# What Does the RapZ C-Terminal Domain Want from a Binder?

The target is the RapZ C-terminal domain-containing protein from Actinomycetes.

Target sequence: MSRLIEVSSFGFGHDPAPAAHDVRDLRPFRDPHLSPEFRHMTAKDLKVRRTVMATPGVVNLVVSVLASVDAYLDAEYEGPVRIAVGCTGGRHRAPTVAIALHAVMSGFVDTARDMHPSLGALGVSYLGRGLSVSLSHRDIDKPVIQR

Starting minibinder, the first parent: MSEEDEEEAEALYERAERLIEGLPPEDRELVERALKEAKEGGLSPAERRLILRIVLKNIQRRLRRERRRQ

This is the structural model for those sequences.
Amino acid sequence: MSRLIEVSSFGFGHDPAPAAHDVRDLRPFRDPHLSPEFRHMTAKDLKVRRTVMATPGVVNLVVSVLASVDAYLDAEYEGPVRIAVGCTGGRHRAPTVAIALHAVMSGFVDTARDMHPSLGALGVSYLGRGLSVSLSHRDIDKPVIQR
Amino acid sequence: MSEEDEEEAEALYERAERLIEGLPPEDRELVERALKEAKEGGLSPAERRLILRIVLKNIQRRLRRERRRQ
Repeated sequence: MSRLIEVSSFGFGHDPAPAAHDVRDLRPFRDPHLSPEFRHMTAKDLKVRRTVMATPGVVNLVVSVLASVDAYLDAEYEGPVRIAVGCTGGRHRAPTVAIALHAVMSGFVDTARDMHPSLGALGVSYLGRGLSVSLSHRDIDKPVIQR
Repeated sequence: MSEEDEEEAEALYERAERLIEGLPPEDRELVERALKEAKEGGLSPAERRLILRIVLKNIQRRLRRERRRQ
């Protein structure tokens, strides 16, 4: 039977982080919303996803989450492994990282490669792992949080 | 930039190439492509090292799974 990985994205500015085994705070990474080009876009657009994945440190964060998932898969607990990633608004950084995790662990190689070359390599290596991965975005359709 | 990270990434790449000999040809071709992309993708040595560690771990899991089916 395949193990279930539940990946979710959220915005700290909307509601508290959801319950999860691993919660990652992406607010320290550069916010593409500050660029006029991306202000009215979300991670649904590939341009946003590529910009987020090119941000220093973000690929390393993705790799660290993949290692964390394996730790929970190797543990005594046999239920779904729950991963939540958050940024301020839940529209750019967090949904991008969630999409990347989902694509890599599901072996959706072309989707992963389109976001960053290193994710393609990771996605190929996940073929045959037999993971079942779900993806949800709590706040991606909510209004931009003004400052 | 760390020479130690570059040397470790190259050693991991060489190890991965030896391990993929045990994979079916179609799977080997895909993994070889992924390893080439990781090396040539403009990643820092530290990034390459981290990604190659995950790639190797997944290859080893595939090989263990194939042995169990026999």

Nothing here was tested at the bench: the structures, and every effect on binding, are a model's predictions.

## Trial 1: Positions 37, 51 and 65

Three swaps go into the parent together: leucine in place of Glu37, serine in place of Ile51, and tyrosine in place of Arg65. Glu37, on the binder's helix 2, forms a salt bridge with the target's Arg113. On helix 3, Ile51 packs against the target's Ser118 and Leu122, and the side chain of Arg65 hydrogen-bonds to the backbone of the target's Gly128. Can the binder afford all three changes?

By the model, the triple variant is less likely to bind, so the parent stays as it was. No reliable placement emerges for the new side chains, so their contacts can't be read. The set removes a negative charge facing Arg113 and an apolar side chain facing Leu122, and either loss could plausibly hurt. The trial can't say which swap matters most.

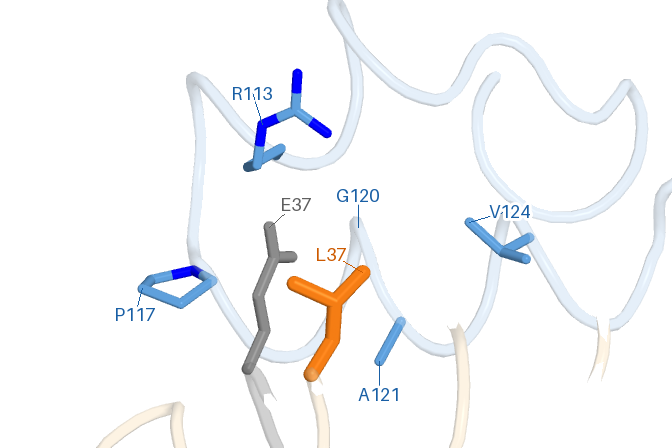
Close-up of leucine in place of Glu37, with the old side chain in gray, the new one in orange, and the target's Arg113, Pro117, Gly120, Ala121 and Val124 in blue. Only one of the repeated predictions is pictured each time, with dashes for its possible hydrogen bonds; the description keeps to bonds found in a majority of the models.

## Trial 2: Position 58

Asn58 sits on helix 3, where it hydrogen-bonds to the target's Ser125 and Arg129 and packs against Ser125, Tyr126 and Arg129. The swap is histidine in place of Asn58. Can another polar side chain do the same work?

The modelled interaction gets weaker, and Asn58 is kept. His58 still packs against Tyr126 and Arg129 and hydrogen-bonds to Arg129, but it loses Ser125 altogether. Arg65 also loses its hydrogen bond to the backbone of Gly128. The likely reason is size: the bulkier ring seems a poorer fit than the compact amide.

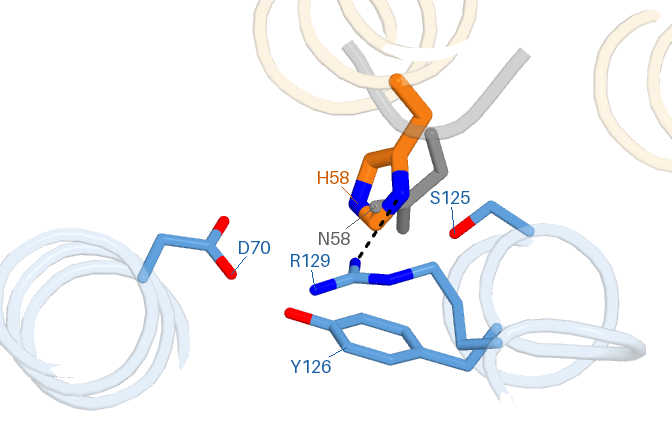
Close-up of histidine in place of Asn58, with the target's Asp70, Ser125, Tyr126 and Arg129.

## Trial 3: Position 50

Leu50, on helix 3, only just reaches the target's Asn60 and Val63. The swap is phenylalanine in place of Leu50. Does a larger apolar side chain make better use of this spot?

It does gain a contact, since Phe50 now packs against Val63. Even so, the variant is less likely to bind, by the model, and the parent is unchanged. Elsewhere, the binder's Lys57 no longer packs against the target's Asp70. Perhaps the aromatic ring is too bulky here, though the contacts alone don't settle it.

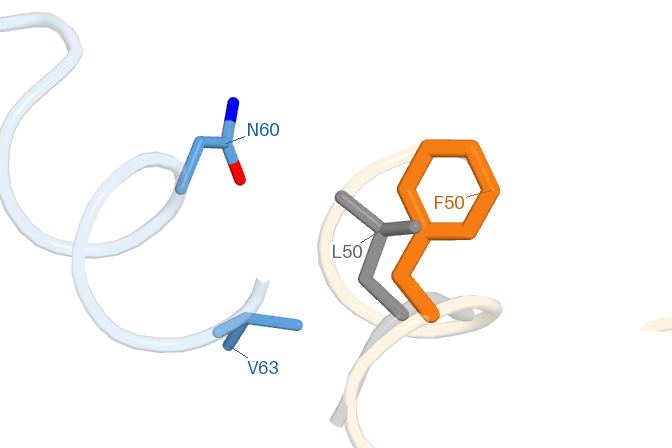
Close-up of phenylalanine in place of Leu50, with the target's Asn60 and Val63.

## Trial 4: Position 37

Glu37 returns, this time alone, with its salt bridge to the target's Arg113. The swap is phenylalanine in place of Glu37. Can an aromatic ring stand in for the charge?

The prediction says no: binding becomes less likely, and Glu37 stays in the parent. The model offers no dependable position for Phe37, so there are no new contacts to compare. The simplest inference is that an uncharged ring can't replace the salt bridge with Arg113.

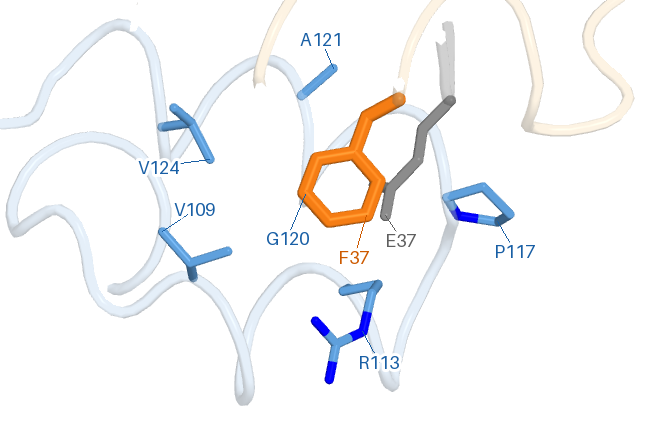
Close-up of phenylalanine in place of Glu37, with the target's Val109, Arg113, Pro117, Gly120, Ala121 and Val124.

## Trial 5: Position 30

Leu30, on helix 2, lies at the edge of contact with the target's Val124 and Leu127. The swap is isoleucine in place of Leu30. Can the same atoms in a different branching pattern change anything?

They can, in the model's view: the variant is more likely to bind and becomes the new parent. Ile30 packs against both Val124 and Leu127. Glu37 also gains packing on the target's Gly120, and Arg62 gains a hydrogen bond to the backbone of Ser125, while Lys57 loses its packing on Asp70 and Asn58 its packing on Tyr126. The isoleucine shape probably suits this apolar patch better.

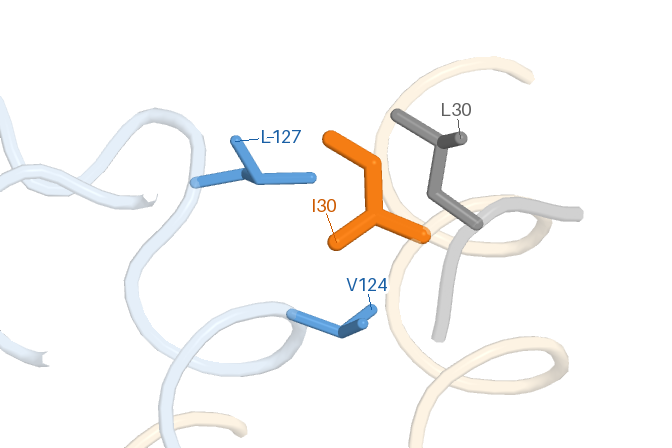
Close-up of isoleucine in place of Leu30, with the old binder laid onto the new pose and the target's Val124 and Leu127 drawn.

## Trial 6: Positions 47, 51 and 55

Three helix 3 swaps arrive together: leucine in place of Glu47, leucine in place of Ile51, and lysine in place of Val55. Glu47 is at most a marginal neighbor of the target's His116 and Ser118. Ile51 packs against Ser118 and Leu122, and Val55 against Ser125. What happens when all three change?

The modelled interaction gets much weaker, and none of the swaps is carried forward. The new side chains have no trustworthy placement. Putting a charged lysine where an apolar valine packed may be part of the trouble, but the three effects can't be separated.

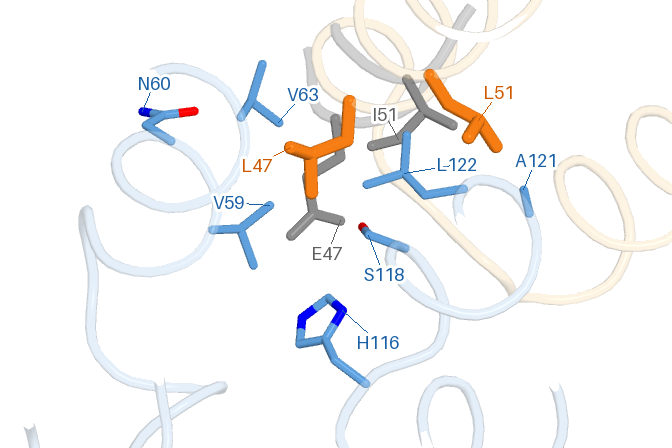
Close-up of leucine in place of Ile51 and leucine in place of Glu47, with the variant laid onto the earlier design's pose and the target's Val59, Asn60, Val63, His116, Ser118, Ala121 and Leu122 drawn.

## Trial 7: Positions 47, 51 and 58

Another trio on helix 3: alanine in place of Glu47, arginine in place of Ile51, and glutamine in place of Asn58. Glu47 remains marginal to His116 and Ser118, and Ile51 still packs against Ser118 and Leu122. Asn58 hydrogen-bonds to the target's Ser125 and Arg129 and packs against Ser125. Does this set fare any differently?

This variant is also much less likely to bind, by the model, and the parent holds. Again the new contacts are too uncertain to describe. A charged arginine facing apolar Leu122 is a plausible problem, but the blame can't be divided among the three.

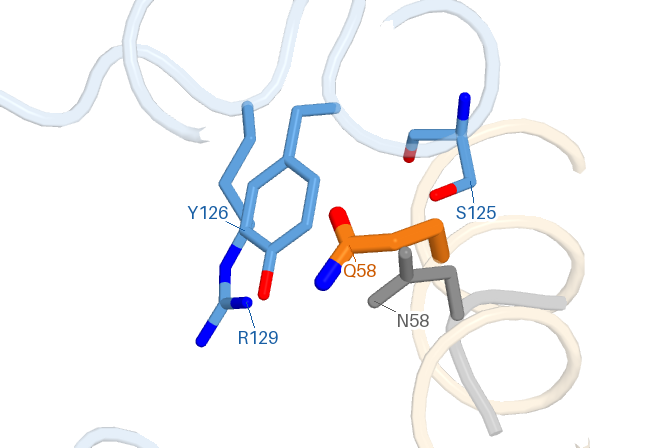
Close-up of glutamine in place of Asn58, with the target's Ser125, Tyr126 and Arg129.

## Trial 8: Position 43

Leu43 lies in the loop between helices 2 and 3 and packs against the target's Pro117 and Ser118. The swap is tryptophan in place of Leu43. Does a big aromatic side chain cover this area better?

Binding is predicted to be less likely, so Leu43 remains. Trp43 packs against Ser118 but gives up Pro117, and Glu37 loses its packing on Gly120. The larger side chain probably fits less neatly than leucine.

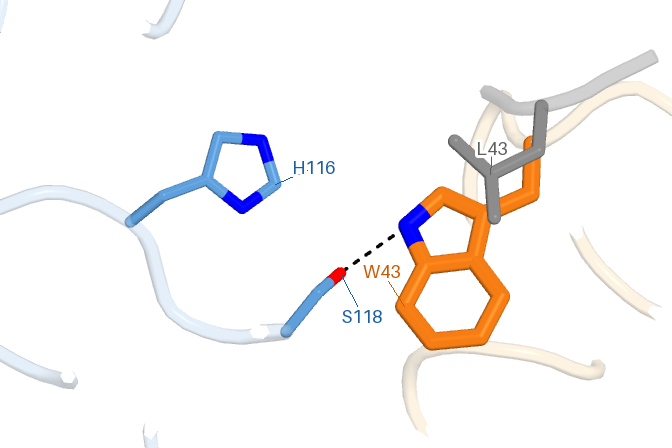
Close-up of tryptophan in place of Leu43, with the old binder laid onto the new pose and the target's His116 and Ser118 drawn.

## Trial 9: Position 51

Now Ile51 is changed alone. It packs against the target's Ser118 and Leu122, and the swap is histidine in place of Ile51. Could a ring that also hydrogen-bonds be an improvement?

His51 does keep both packing partners and adds a hydrogen bond to the backbone of Ser118. Yet the modelled interaction gets weaker, and the parent keeps Ile51. The whole binder shifts: Glu37 gains packing on Pro117 and Asn58 on Tyr126, while Ile30 loses Leu127, Arg33 loses Val124 and Ala34 loses Ser125. A polar ring is likely a poor match for an apolar neighbor such as Leu122, and one added hydrogen bond doesn't make up for it.

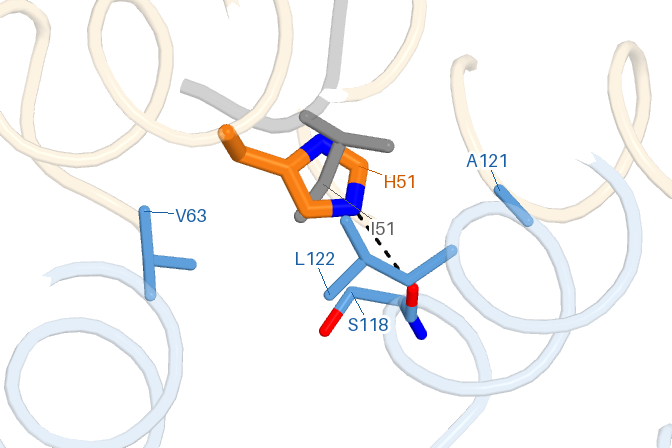
Close-up of histidine in place of Ile51, with the target's Val63, Ser118, Ala121 and Leu122.

## Trial 10: Position 65

Arg65, on helix 3, hydrogen-bonds through its side chain to the backbone of the target's Gly128. The swap is threonine in place of Arg65. How much is that bond worth?

Apparently little: the prediction hardly moves, and the parent is retained. Thr65 has no lasting contact with the target. Meanwhile Lys57 packs against Asp70 and Asn58 against Tyr126, which may offset the lost hydrogen bond.

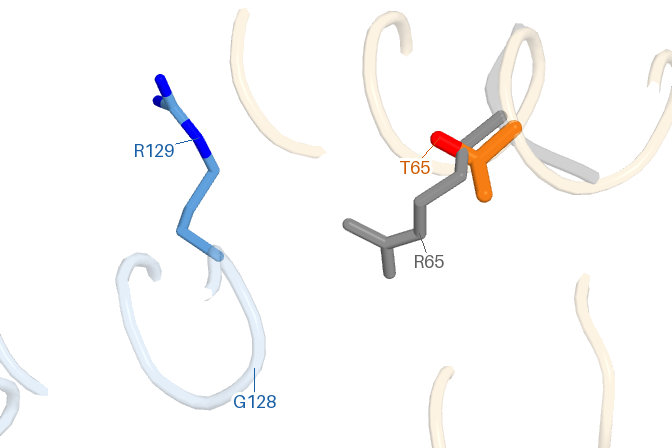
Close-up of threonine in place of Arg65, with the target's Gly128 and Arg129.

## Trial 11: Position 30

Ile30 packs against the target's Val124 and Leu127. The swap is valine in place of Ile30, which trims the side chain but keeps its branching. Is the extra length needed?

By the model, the variant is about as likely to bind as the parent, which stays in place. Val30 still packs against Val124 but no longer against Leu127, as expected of a shorter side chain. Leu50 gains packing on Asn60, which may help balance the loss.

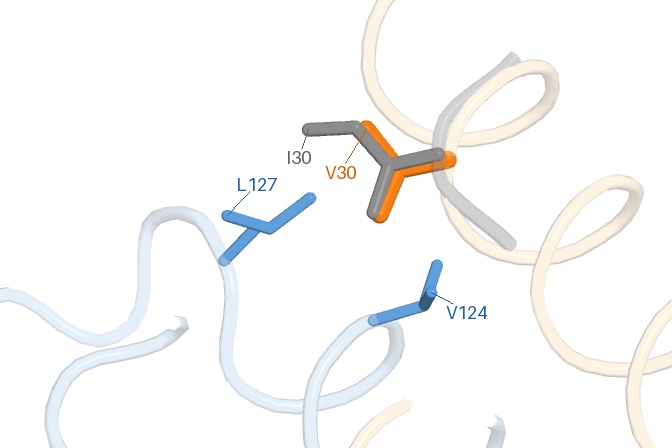
Close-up of valine in place of Ile30, with the target's Val124 and Leu127.

## Trial 12: Position 37

In the current parent, Glu37 forms its salt bridge with the target's Arg113 and also packs against Gly120 and Ala121. The swap is asparagine in place of Glu37. Is a polar side chain enough without the charge?

It seems not, since the variant is predicted less likely to bind and Glu37 is kept. Asn37 holds no steady contact with the target, and the pose shifts. Ile54 gains packing on Tyr126, but Ile30 loses Leu127, Arg33 loses Val124 and Ala34 loses Ser125. Asparagine is neutral, so it can't form the salt bridge, and that is the likely cost.

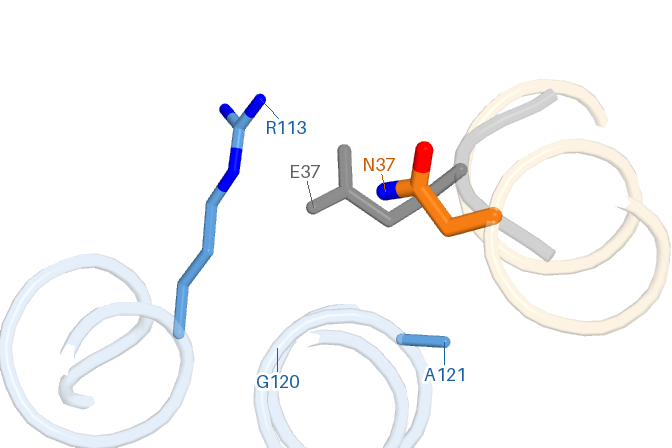
Close-up of asparagine in place of Glu37, with the target's Arg113, Gly120 and Ala121.

## Trial 13: Position 50

Leu50 now has only a glancing contact with the target's Asn60. The swap is tyrosine in place of Leu50. Can a ring with a hydroxyl group turn that into something useful?

Tyr50 does pack against Asn60, but the modelled interaction gets much weaker, and Leu50 stays. The contact list doesn't explain so large a drop. Bulk is one possible cause.

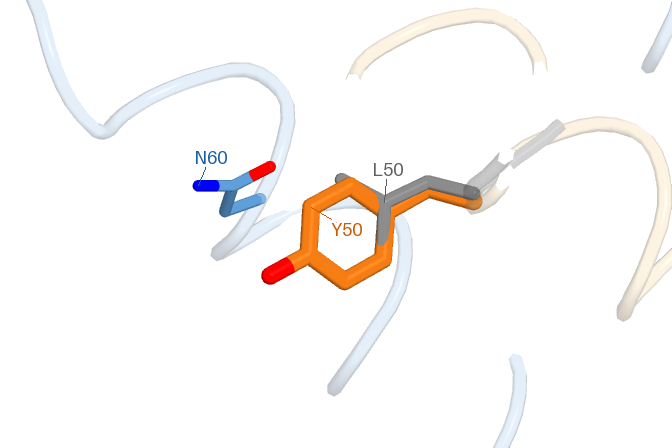
Close-up of tyrosine in place of Leu50, with the target's Asn60.

## Trial 14: Position 61

Arg61, on helix 3, forms salt bridges with the target's Asp70 and Asp74. It also packs against Asp70 and Arg129, and its positive charge sits close to the like charge of Arg129. The swap is tryptophan in place of Arg61. Is it worth trading two salt bridges for an aromatic ring?

The model favors the trade strongly: the variant is much more likely to bind and becomes the parent. Trp61 packs against Arg129 alone. Leu50 gains packing on Asn60, and Ile54 on Leu66 and Tyr126. Removing the like charge beside Arg129, and offering it an aromatic surface instead, probably outweighs the lost salt bridges.

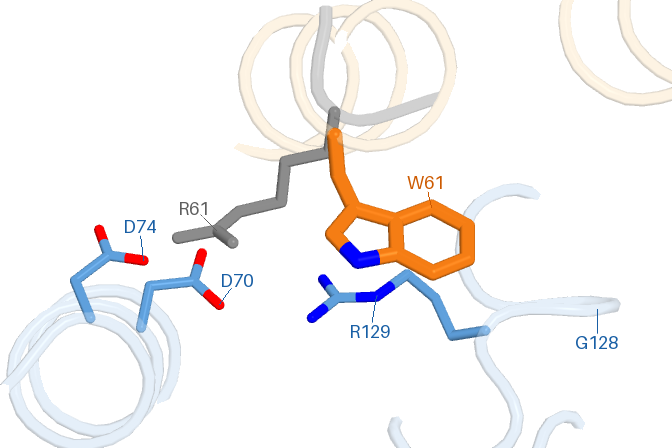
Close-up of tryptophan in place of Arg61, with the target's Asp70, Asp74, Gly128 and Arg129.

## Trial 15: Positions 38, 51 and 62

Three swaps come together: valine in place of Ala38, valine in place of Ile51, and tyrosine in place of Arg62. Ala38, on helix 2, is only loosely near the target's Ala121. Ile51 packs against Ser118 and Leu122. Arg62, on helix 3, hydrogen-bonds to the backbone of Ser125 and Leu127. Does the set help or hurt?

The modelled interaction gets stronger, and all three swaps enter the new parent. Val38 is still only loosely near Ala121, and Val51 keeps both of its partners. Tyr62 hydrogen-bonds to the backbone of Ser125 and Gly128 and packs against Gly128 and Arg129. Lys57 regains its packing and salt bridge with Asp70, and Asn58 packs on Arg129, though Ile30 loses Val124. Tyr62 shows the clearest new contacts, perhaps because its ring adds packing surface, but the gain belongs to the set.

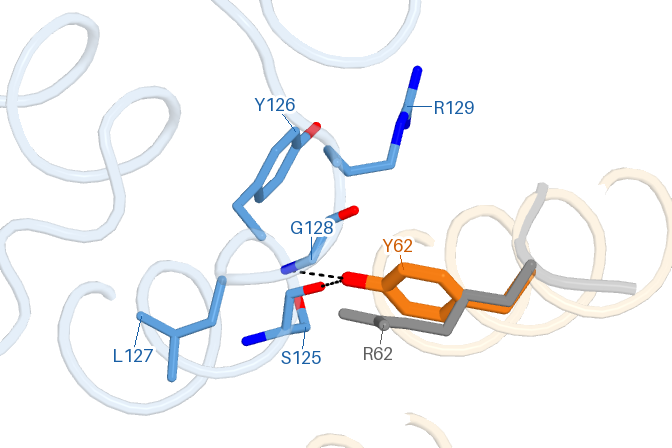
Close-up of tyrosine in place of Arg62, with the target's Ser125, Tyr126, Leu127, Gly128 and Arg129.

## Trial 16: Position 34

Ala34, on helix 2, packs against the target's Val124 and Ser125. The swap is leucine in place of Ala34. Does a larger apolar side chain strengthen the contact?

Leu34 keeps both partners and adds Ala121, yet the variant is much less likely to bind, by the model. The parent keeps Ala34. Val55 gains packing on Ser125, but Glu37 loses Gly120, and Tyr62 loses both its hydrogen bond to the backbone of Ser125 and its packing on Arg129. The extra bulk probably disturbs a close fit.

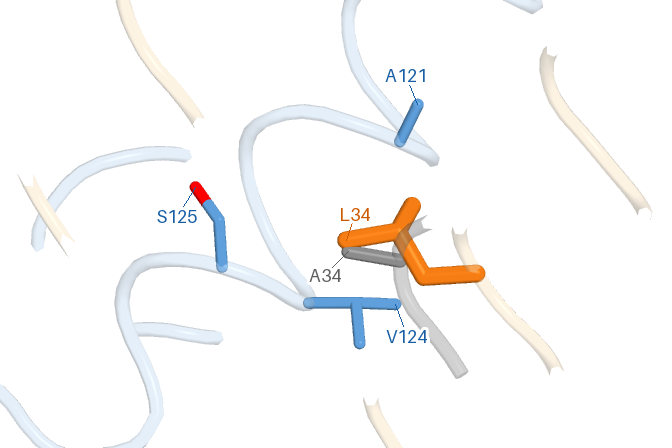
Close-up of leucine in place of Ala34, with the target's Ala121, Val124 and Ser125.

## Trial 17: Position 68

Arg68, near the end of helix 3, has no steady contact with the target. The swap is alanine in place of Arg68. Does losing a charge out here matter?

The prediction stays level, and the parent is not replaced. Ala68 makes no steady contact either, which fits a position that takes little part in the interface.

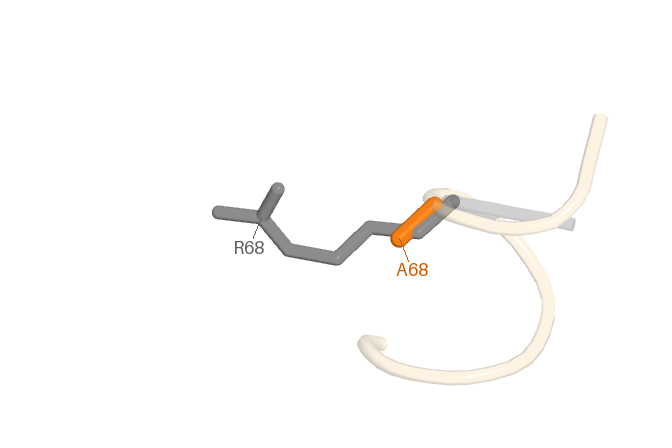
Close-up of arginine and its replacement, alanine in place of Arg68, with no target residue close enough to be drawn.

## The Best Design

The best design overall is the parent set in Trial 15, carrying Ile30, Val38, Val51, Trp61 and Tyr62. By the model, it is much more likely to bind than the starting design.

Final binder sequence: MSEEDEEEAEALYERAERLIEGLPPEDREIVERALKEVKEGGLSPAERRLVLRIVLKNIQWYLRRERRRQ

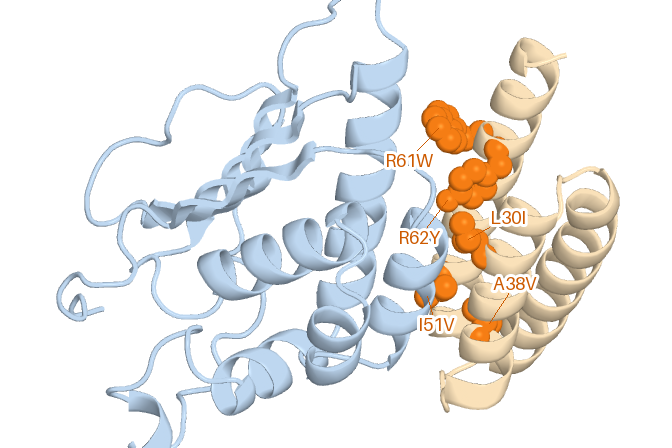
The whole final complex, with the target in pale blue, the binder in pale orange, and the side chains that differ from the start as orange spheres.

## What This Target Wants

The predictions favor a negative charge at binder position 37, facing the target's Arg113. Phenylalanine and asparagine each weaken the modelled interaction there, and leucine appears only in a losing set.

Along the apolar stretch, they favor side chains of the right size over the largest ones. Position 34 wants small alanine, and positions 43 and 50 want leucine rather than an aromatic ring. Position 30 suits isoleucine, with valine about equal. Position 51 suits isoleucine or valine near Leu122. Histidine is worse there, and serine, leucine and arginine are seen only in losing sets.

Around the target's Arg129, the predictions favor asparagine at position 58 and tryptophan at position 61. Tyrosine at position 62 looks promising, but it was never tried apart from its companions. Lys57, with its salt bridge to Asp70, seems worth keeping, though no swap tests it. Positions 65 and 68 look tolerant.

The main things to avoid are losing the charge at position 37, crowding positions 34 and 50, and judging a swap by its new contacts alone. Several side chains here gain a contact while the predicted binding gets worse.